Client: The site I'm looking at has a phenylalanine standing among glutamates on a helix, beside a strand. The target is a cytoplasmic protein from an unclassified Bacillota bacterium, possibly just one domain, and the binder is a nanobody.

Target: MRVAVSVFDLHIPGVTSLKGKRKVIKSLIHRLRNRFNLSVSEIGYQDLWQRAELGMAVVCYNGAGTDSILEQIFTFIEAENGIEIIATRSEHY

Starting nanobody: EVQLVESGGGLVQTGDSLRLSCAASGSISSIASMAWFRQAPGKQRELVARVNRRGGIKYADFAKVRFTISRDTAKQTVYLQMSSLRPEDTAVYYCAVYHALNTYWGQGTQVTVSS

Structure prediction before any mutation:
Amino acid sequence: MRVAVSVFDLHIPGVTSLKGKRKVIKSLIHRLRNRFNLSVSEIGYQDLWQRAELGMAVVCYNGAGTDSILEQIFTFIEAENGIEIIATRSEHY
Amino acid sequence: EVQLVESGGGLVQTGDSLRLSCAASGSISSIASMAWFRQAPGKQRELVARVNRRGGIKYADFAKVRFTISRDTAKQTVYLQMSSLRPEDTAVYYCAVYHALNTYWGQGTQVTVSS
């Protein structure tokens, strides 16, 4: 059994208010939870209008399985209109 | 241990074109996407364009008319063709590679567009 954690640093260039950013991020989190078996939360930049940091964790048989799930999550977020991935970092346990 | 070598920046005049390139090397087994970002003095680093492994392309609004991203997968190299350059395009341009669930950055190449 392996656990992988990942942090996604996101830019949301089209929002003009903190309320607008939170709506976008809440919607993204809902769609991630519906599509994937993961734990996910906004963990940083809560006060910024166009920035968000998402932390997530996934479990699989092995490290290749956790990497595959996180790559699918990356592809899902990358395809979202109005959300840009700035950076990612990940660790395995 | 992904190494990035950027090239092609410089001083040009309004209306000129430049082609940036960024070669990724090192312990690369797969690359999910490659991207160009830029950062002007006093501003946040912003996406210019991104290409994923399957060839899907995404542009920032300011870039989609005048800039073209492309990738040579065999060389693990990403290009940014910039045309009709304006003074507001002046920035350090950074290559980003998303590999093994981490993000790697180049050192940046300066693009300066004089009026």

Consultant: All structures and outcomes here are computed by a model, with nothing measured. Numbering is sequential along each chain, not an antibody scheme. The target residues I mention are His11 and those from 67 to 92; all others are the binder's.

Initially, the binder's Ala32, Ser33 and Arg50 meet the target's helix at Phe74 and Glu78. Tyr98 spans helix and strand, while Leu101 to Thr103 follow the strand.

Client: What does N102S/T103L do in CDR3?

Consultant: It scores about level with the start, which remains the running best. Ser102 loses asparagine's hydrogen bond to the Ser90 backbone. Leu103 gives up threonine's hydroxyl bonding but keeps a backbone bond to Thr88 and adds packing on Ile86, so gains and losses may cancel.

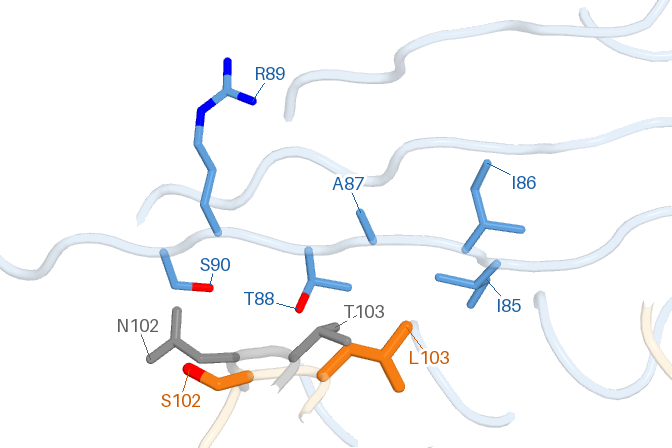
N102S/T103L near target Ile86, Thr88 and Ser90, with old side chains gray, new ones orange and target residues blue. In every panel, a dashed line is a polar contact in that particular model; the discussion ignores those that don't recur across predictions.

Client: And S33M/Y98D, in CDR1 and CDR3?

Consultant: That scores far below the start, with no reliable binding mode. Ser33 originally hydrogen-bonds to Glu78, and Tyr98 rests on Phe74 and Ile86. Methionine lacks the hydroxyl, and aspartate brings negative charge to a greasy patch; either could be responsible.

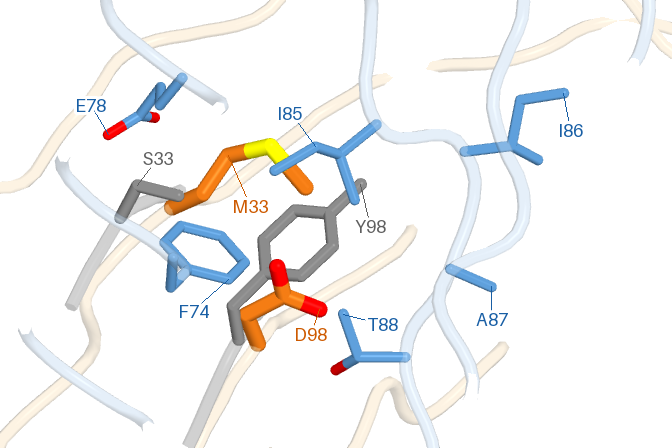
S33M/Y98D with target Phe74, Glu78 and Ile86.

Client: What about A100V/N102R in CDR3?

Consultant: The modelled interface improves, making this the running best. Where alanine has no steady contact, Val100 packs against the helix at Asp67 and Glu71 and bonds to Ser90 through its backbone. Arg102 trades its Ser90 bond for packing on Arg89. Leu101 leaves the helix, so valine seems to inherit its role, and Arg53 gains a salt bridge to Glu71.

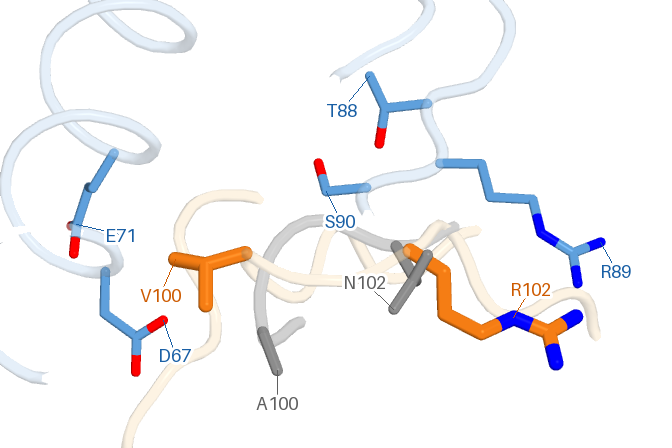
A100V/N102R with target Asp67, Glu71, Arg89 and Ser90.

Client: Staying in that loop, Y98S/L101I?

Consultant: The pair is computed to be strongly unfavorable. Ser98 still touches Phe74 but loses tyrosine's packing and backbone hydrogen bonds at Ile85 and Ile86, probably for lack of reach. Ile101 keeps the backbone bond to Ser90 but drops leucine's contact with His92.

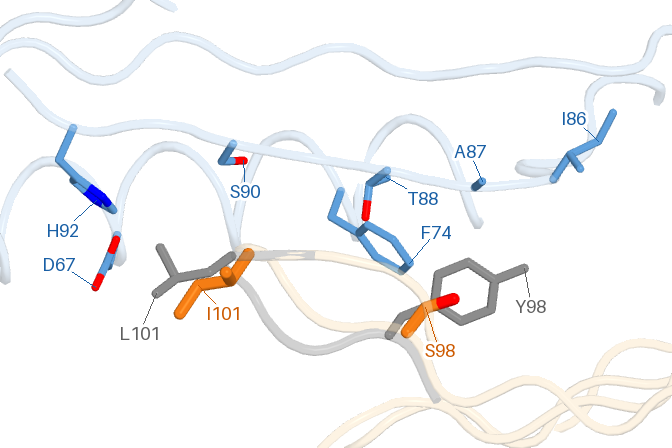
Y98S/L101I with target Phe74, Ile86, Ser90 and His92.

Client: How does A32K/L101E fare?

Consultant: It scores below the running best. Lys32 keeps alanine's Phe74 contact but loses Glu71, forming no salt bridge despite the opposite charges. Glu101 holds Ser90 but not His92, and neighboring Val100 lets go of Asp67 and Ser90.

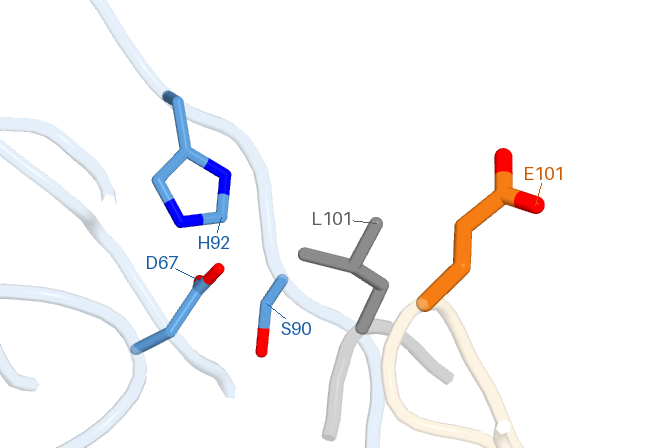
L101E with target Asp67, Ser90 and His92.

Client: And the same glutamate in S33G/L101E?

Consultant: Here the modelled interface deteriorates too. Glycine removes serine's Phe74 packing and Glu78 hydrogen bond, although Asn52 picks up Glu78. Glu101 again loses His92. Its charge may sit poorly near Asp67, but neither design isolates it.

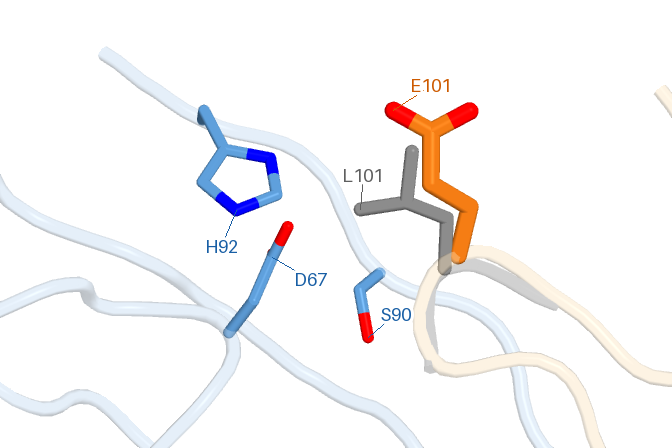
L101E beside target Asp67, Ser90 and His92.

Client: What happens with R50Y/Y98Q?

Consultant: It scores far below the running best, and the model finds no convincing placement. In CDR2, tyrosine cannot replace Arg50's salt bridge to Glu78, while Gln98 lacks the ring that covers Phe74 and both isoleucines.

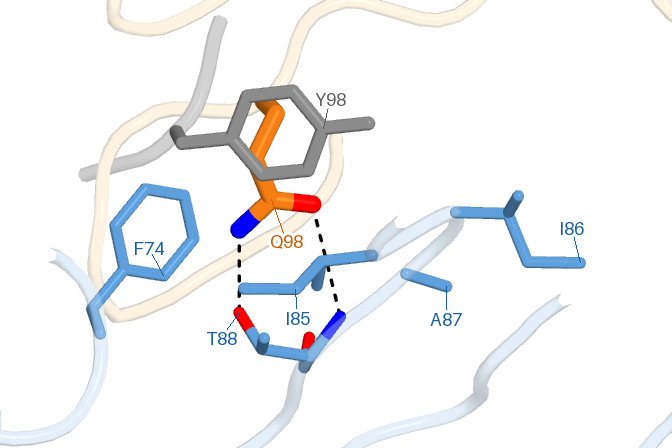
Y98Q with target Phe74, Ile85 and Ile86.

Client: And R50Y/Y98S?

Consultant: That is computed to be unfavorable, and the binder shifts. Tyr50 leaves Glu78 for His11, Glu84 and Ile86, while Ser98 retains just a bond to the Ile86 backbone. Arg53 now pairs with Glu78, which may cushion the loss.

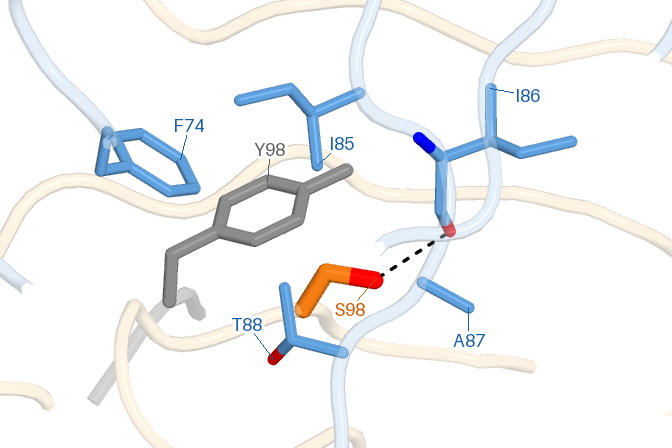
Y98S with target Phe74, Ile85 and Ile86.

Client: What comes of R50L/T103D?

Consultant: The modelled interface deteriorates sharply, leaving no dependable pose. Leucine cannot pair with Glu78's charge, and aspartate replaces a threonine that packs on Ala87 and hydrogen-bonds to Thr88. Both make an already acidic interface more negative, a plausible cause.

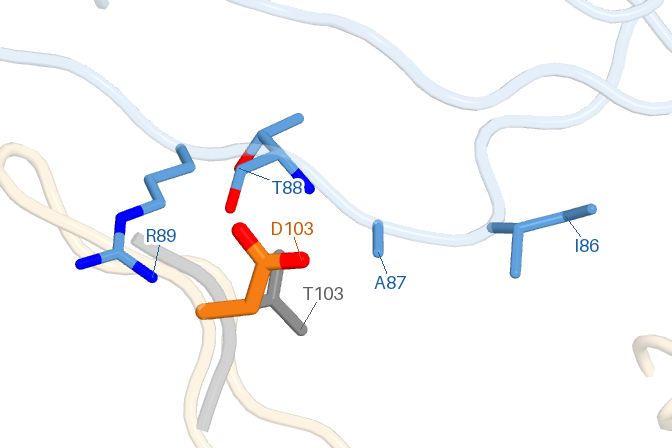
T103D, overlaid on the earlier design's pose, with target Ala87 and Thr88.

Client: How about A32L/M34S in CDR1?

Consultant: This design scores above the running best and replaces it. Leu32 touches Glu71 and Phe74 as alanine does, presumably covering them more fully. Position 34 has no steady target contact either way, so its contribution is unclear. Elsewhere, Val100 adds Leu70 and Lys58 forms a salt bridge to Glu84.

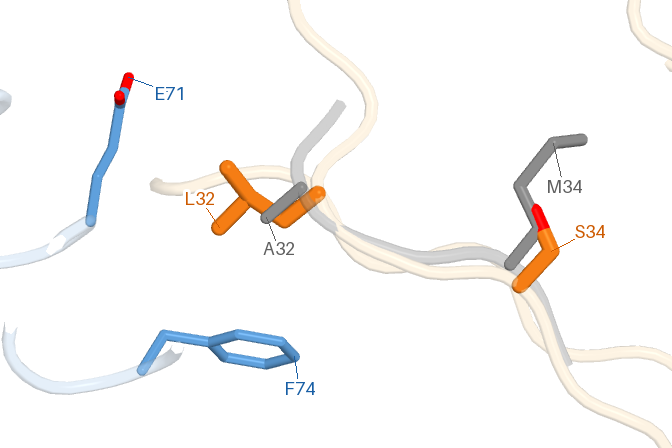
A32L/M34S with target Glu71 and Phe74.

Client: And R50Y/K58V in CDR2?

Consultant: The combination is computed to be highly unfavorable, with no credible docking. It removes two positive charges that pair with target glutamates, Arg50 with Glu78 and Lys58 with Glu84, plus their hydrogen bonds to the target backbone.

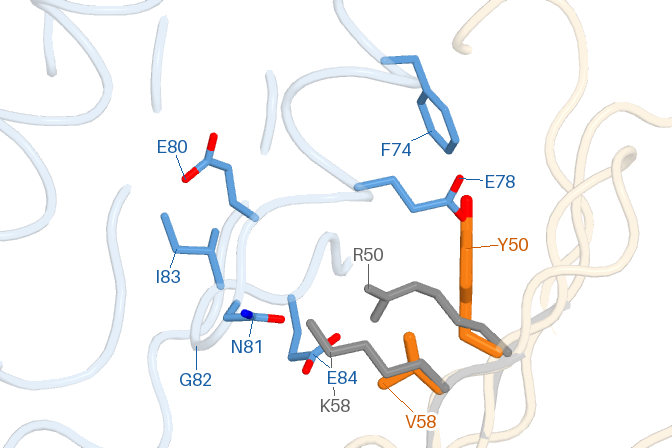
R50Y/K58V, overlaid on the earlier design's pose, with target Glu78, Glu80 and Glu84.

Client: What does G56D/L101S give?

Consultant: The modelled interface improves, and both changes enter the running best. Position 56 in CDR2 has no steady target contact before or after. Ser101 keeps the backbone bond to Ser90 without leucine's His92 packing, so that packing looks dispensable. Lys58's salt bridge also disappears, and the contacts don't explain the gain.

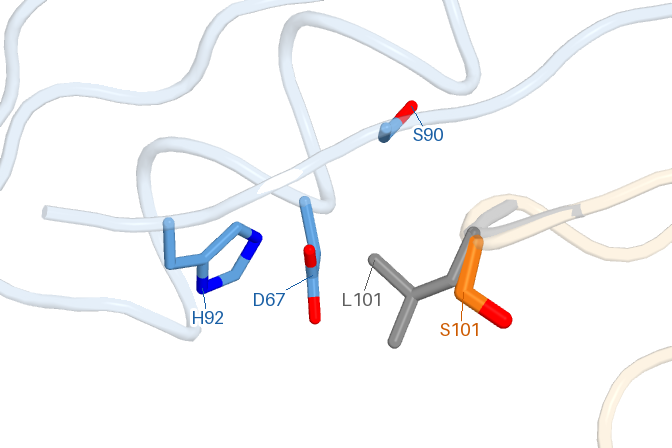
L101S with target Asp67, Ser90 and His92.

Client: And R50N/R102H?

Consultant: It scores below the running best. Asn50 still touches Glu78 but loses both the salt bridge and the bond to its backbone. His102, like Arg102, only grazes the strand, so position 50 is the likelier cause.

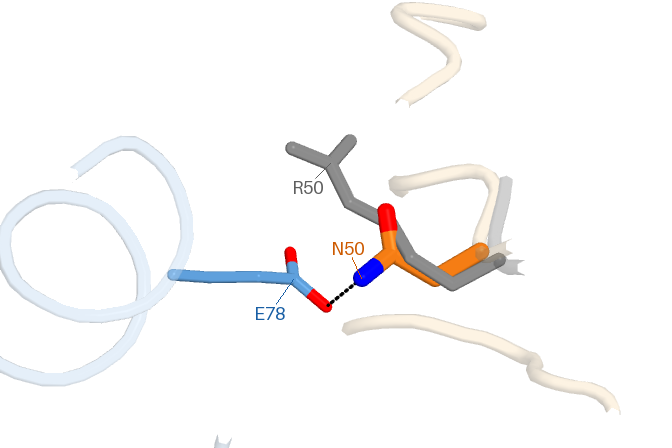
R50N with target Glu78.

Client: What is the effect of L32M/T103Y?

Consultant: A large deterioration of the modelled interface. Met32 keeps Glu71 but loses Phe74. Tyr103 abandons threonine's hydrogen bonds to Thr88 and reaches toward Phe74 and Ile85, while Tyr98 loses Ile85. The new ring may be crowding the existing one.

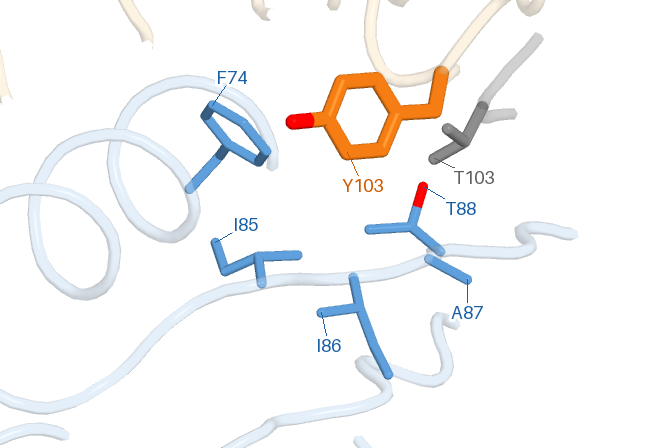
T103Y with target Phe74, Ile85 and Thr88.

Client: What about R50F/Y98H?

Consultant: That scores far below the running best, without a trustworthy pose. Phenylalanine offers Glu78 no charge. Histidine keeps a ring at 98, but is probably too short to reproduce tyrosine's bonds to the Ile85 and Ile86 backbone.

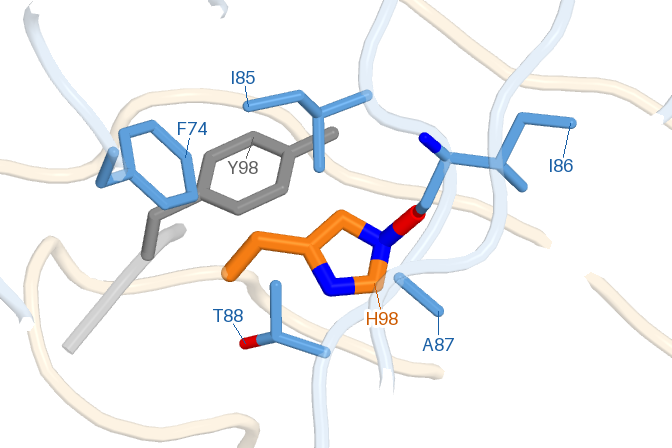
Y98H with target Phe74, Ile85 and Ile86.

Client: And N52T/Y98R?

Consultant: It is computed to be unfavorable. Position 52 in CDR2 only brushes Glu78 either way. Arg98 keeps Phe74 and the Ile85 backbone bond and adds a salt bridge to Glu78, but stops packing on both isoleucines. The added charge apparently does not make up for the ring.

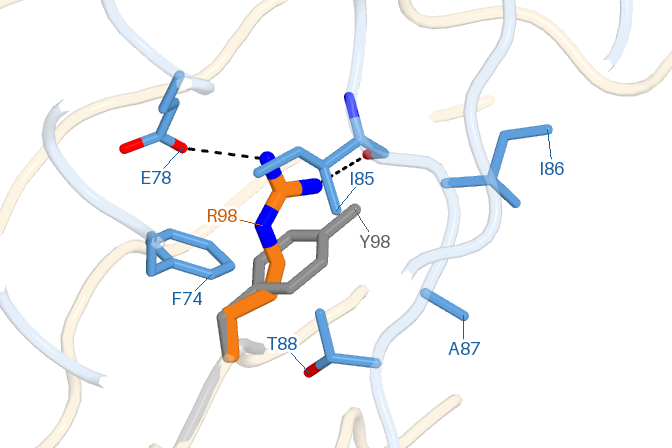
Y98R with target Phe74, Glu78, Ile85 and Ile86.

Client: How does R50G/R53Y do?

Consultant: The modelled interface deteriorates severely, and no reliable arrangement emerges. These CDR2 arginines form salt bridges to the helix, Arg50 with Glu78 and Arg53 with Glu71, and neither replacement can.

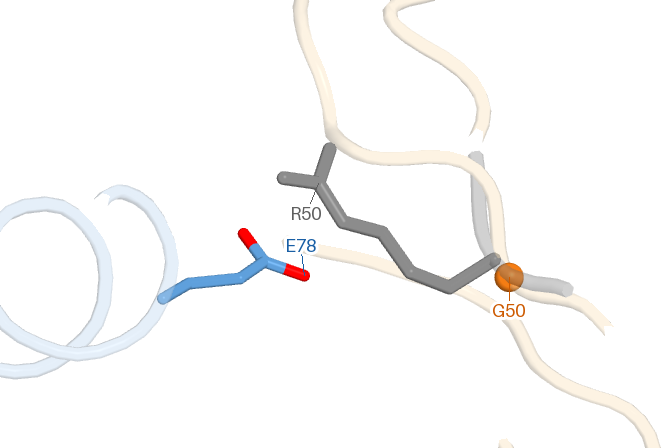
R50G with target Glu78.

Client: So which design is best overall?

Consultant: The one carrying A32L/M34S/G56D/A100V/L101S/N102R. It scores far above the start, with a confidently predicted interface.

Its sequence: EVQLVESGGGLVQTGDSLRLSCAASGSISSILSSAWFRQAPGKQRELVARVNRRGDIKYADFAKVRFTISRDTAKQTVYLQMSSLRPEDTAVYYCAVYHVSRTYWGQGTQVTVSS

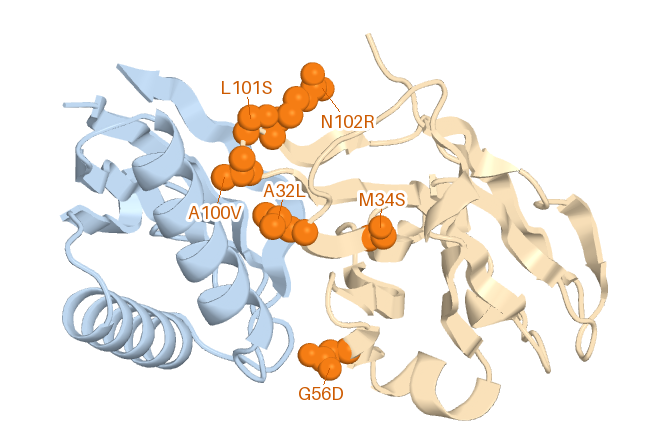
The final complex, with the target pale blue, the binder pale orange and side chains that differ from the start as orange spheres.

Client: What does this target want from a binder?

Consultant: The predictions favor positive charge facing the helix, with Arg50 on Glu78 and Arg53 on Glu71, and Tyr98 bridging Phe74 and the strand's isoleucines. Every design replacing Arg50 or Tyr98 scores lower, though changes always come in pairs, so individual credit is inferred.

They also favor aliphatic side chains against the helix, Leu32 and Val100, and a small hydroxyl at 33 for Glu78. Along the strand, Ser101 and Thr103 pair with the backbone of Ser90 and Thr88, while framework Phe37 and Trp105 cover Ile86. The predictions argue against stripping CDR2's arginines, shrinking or charging position 98, and placing glutamate at 101 or aspartate or tyrosine at 103.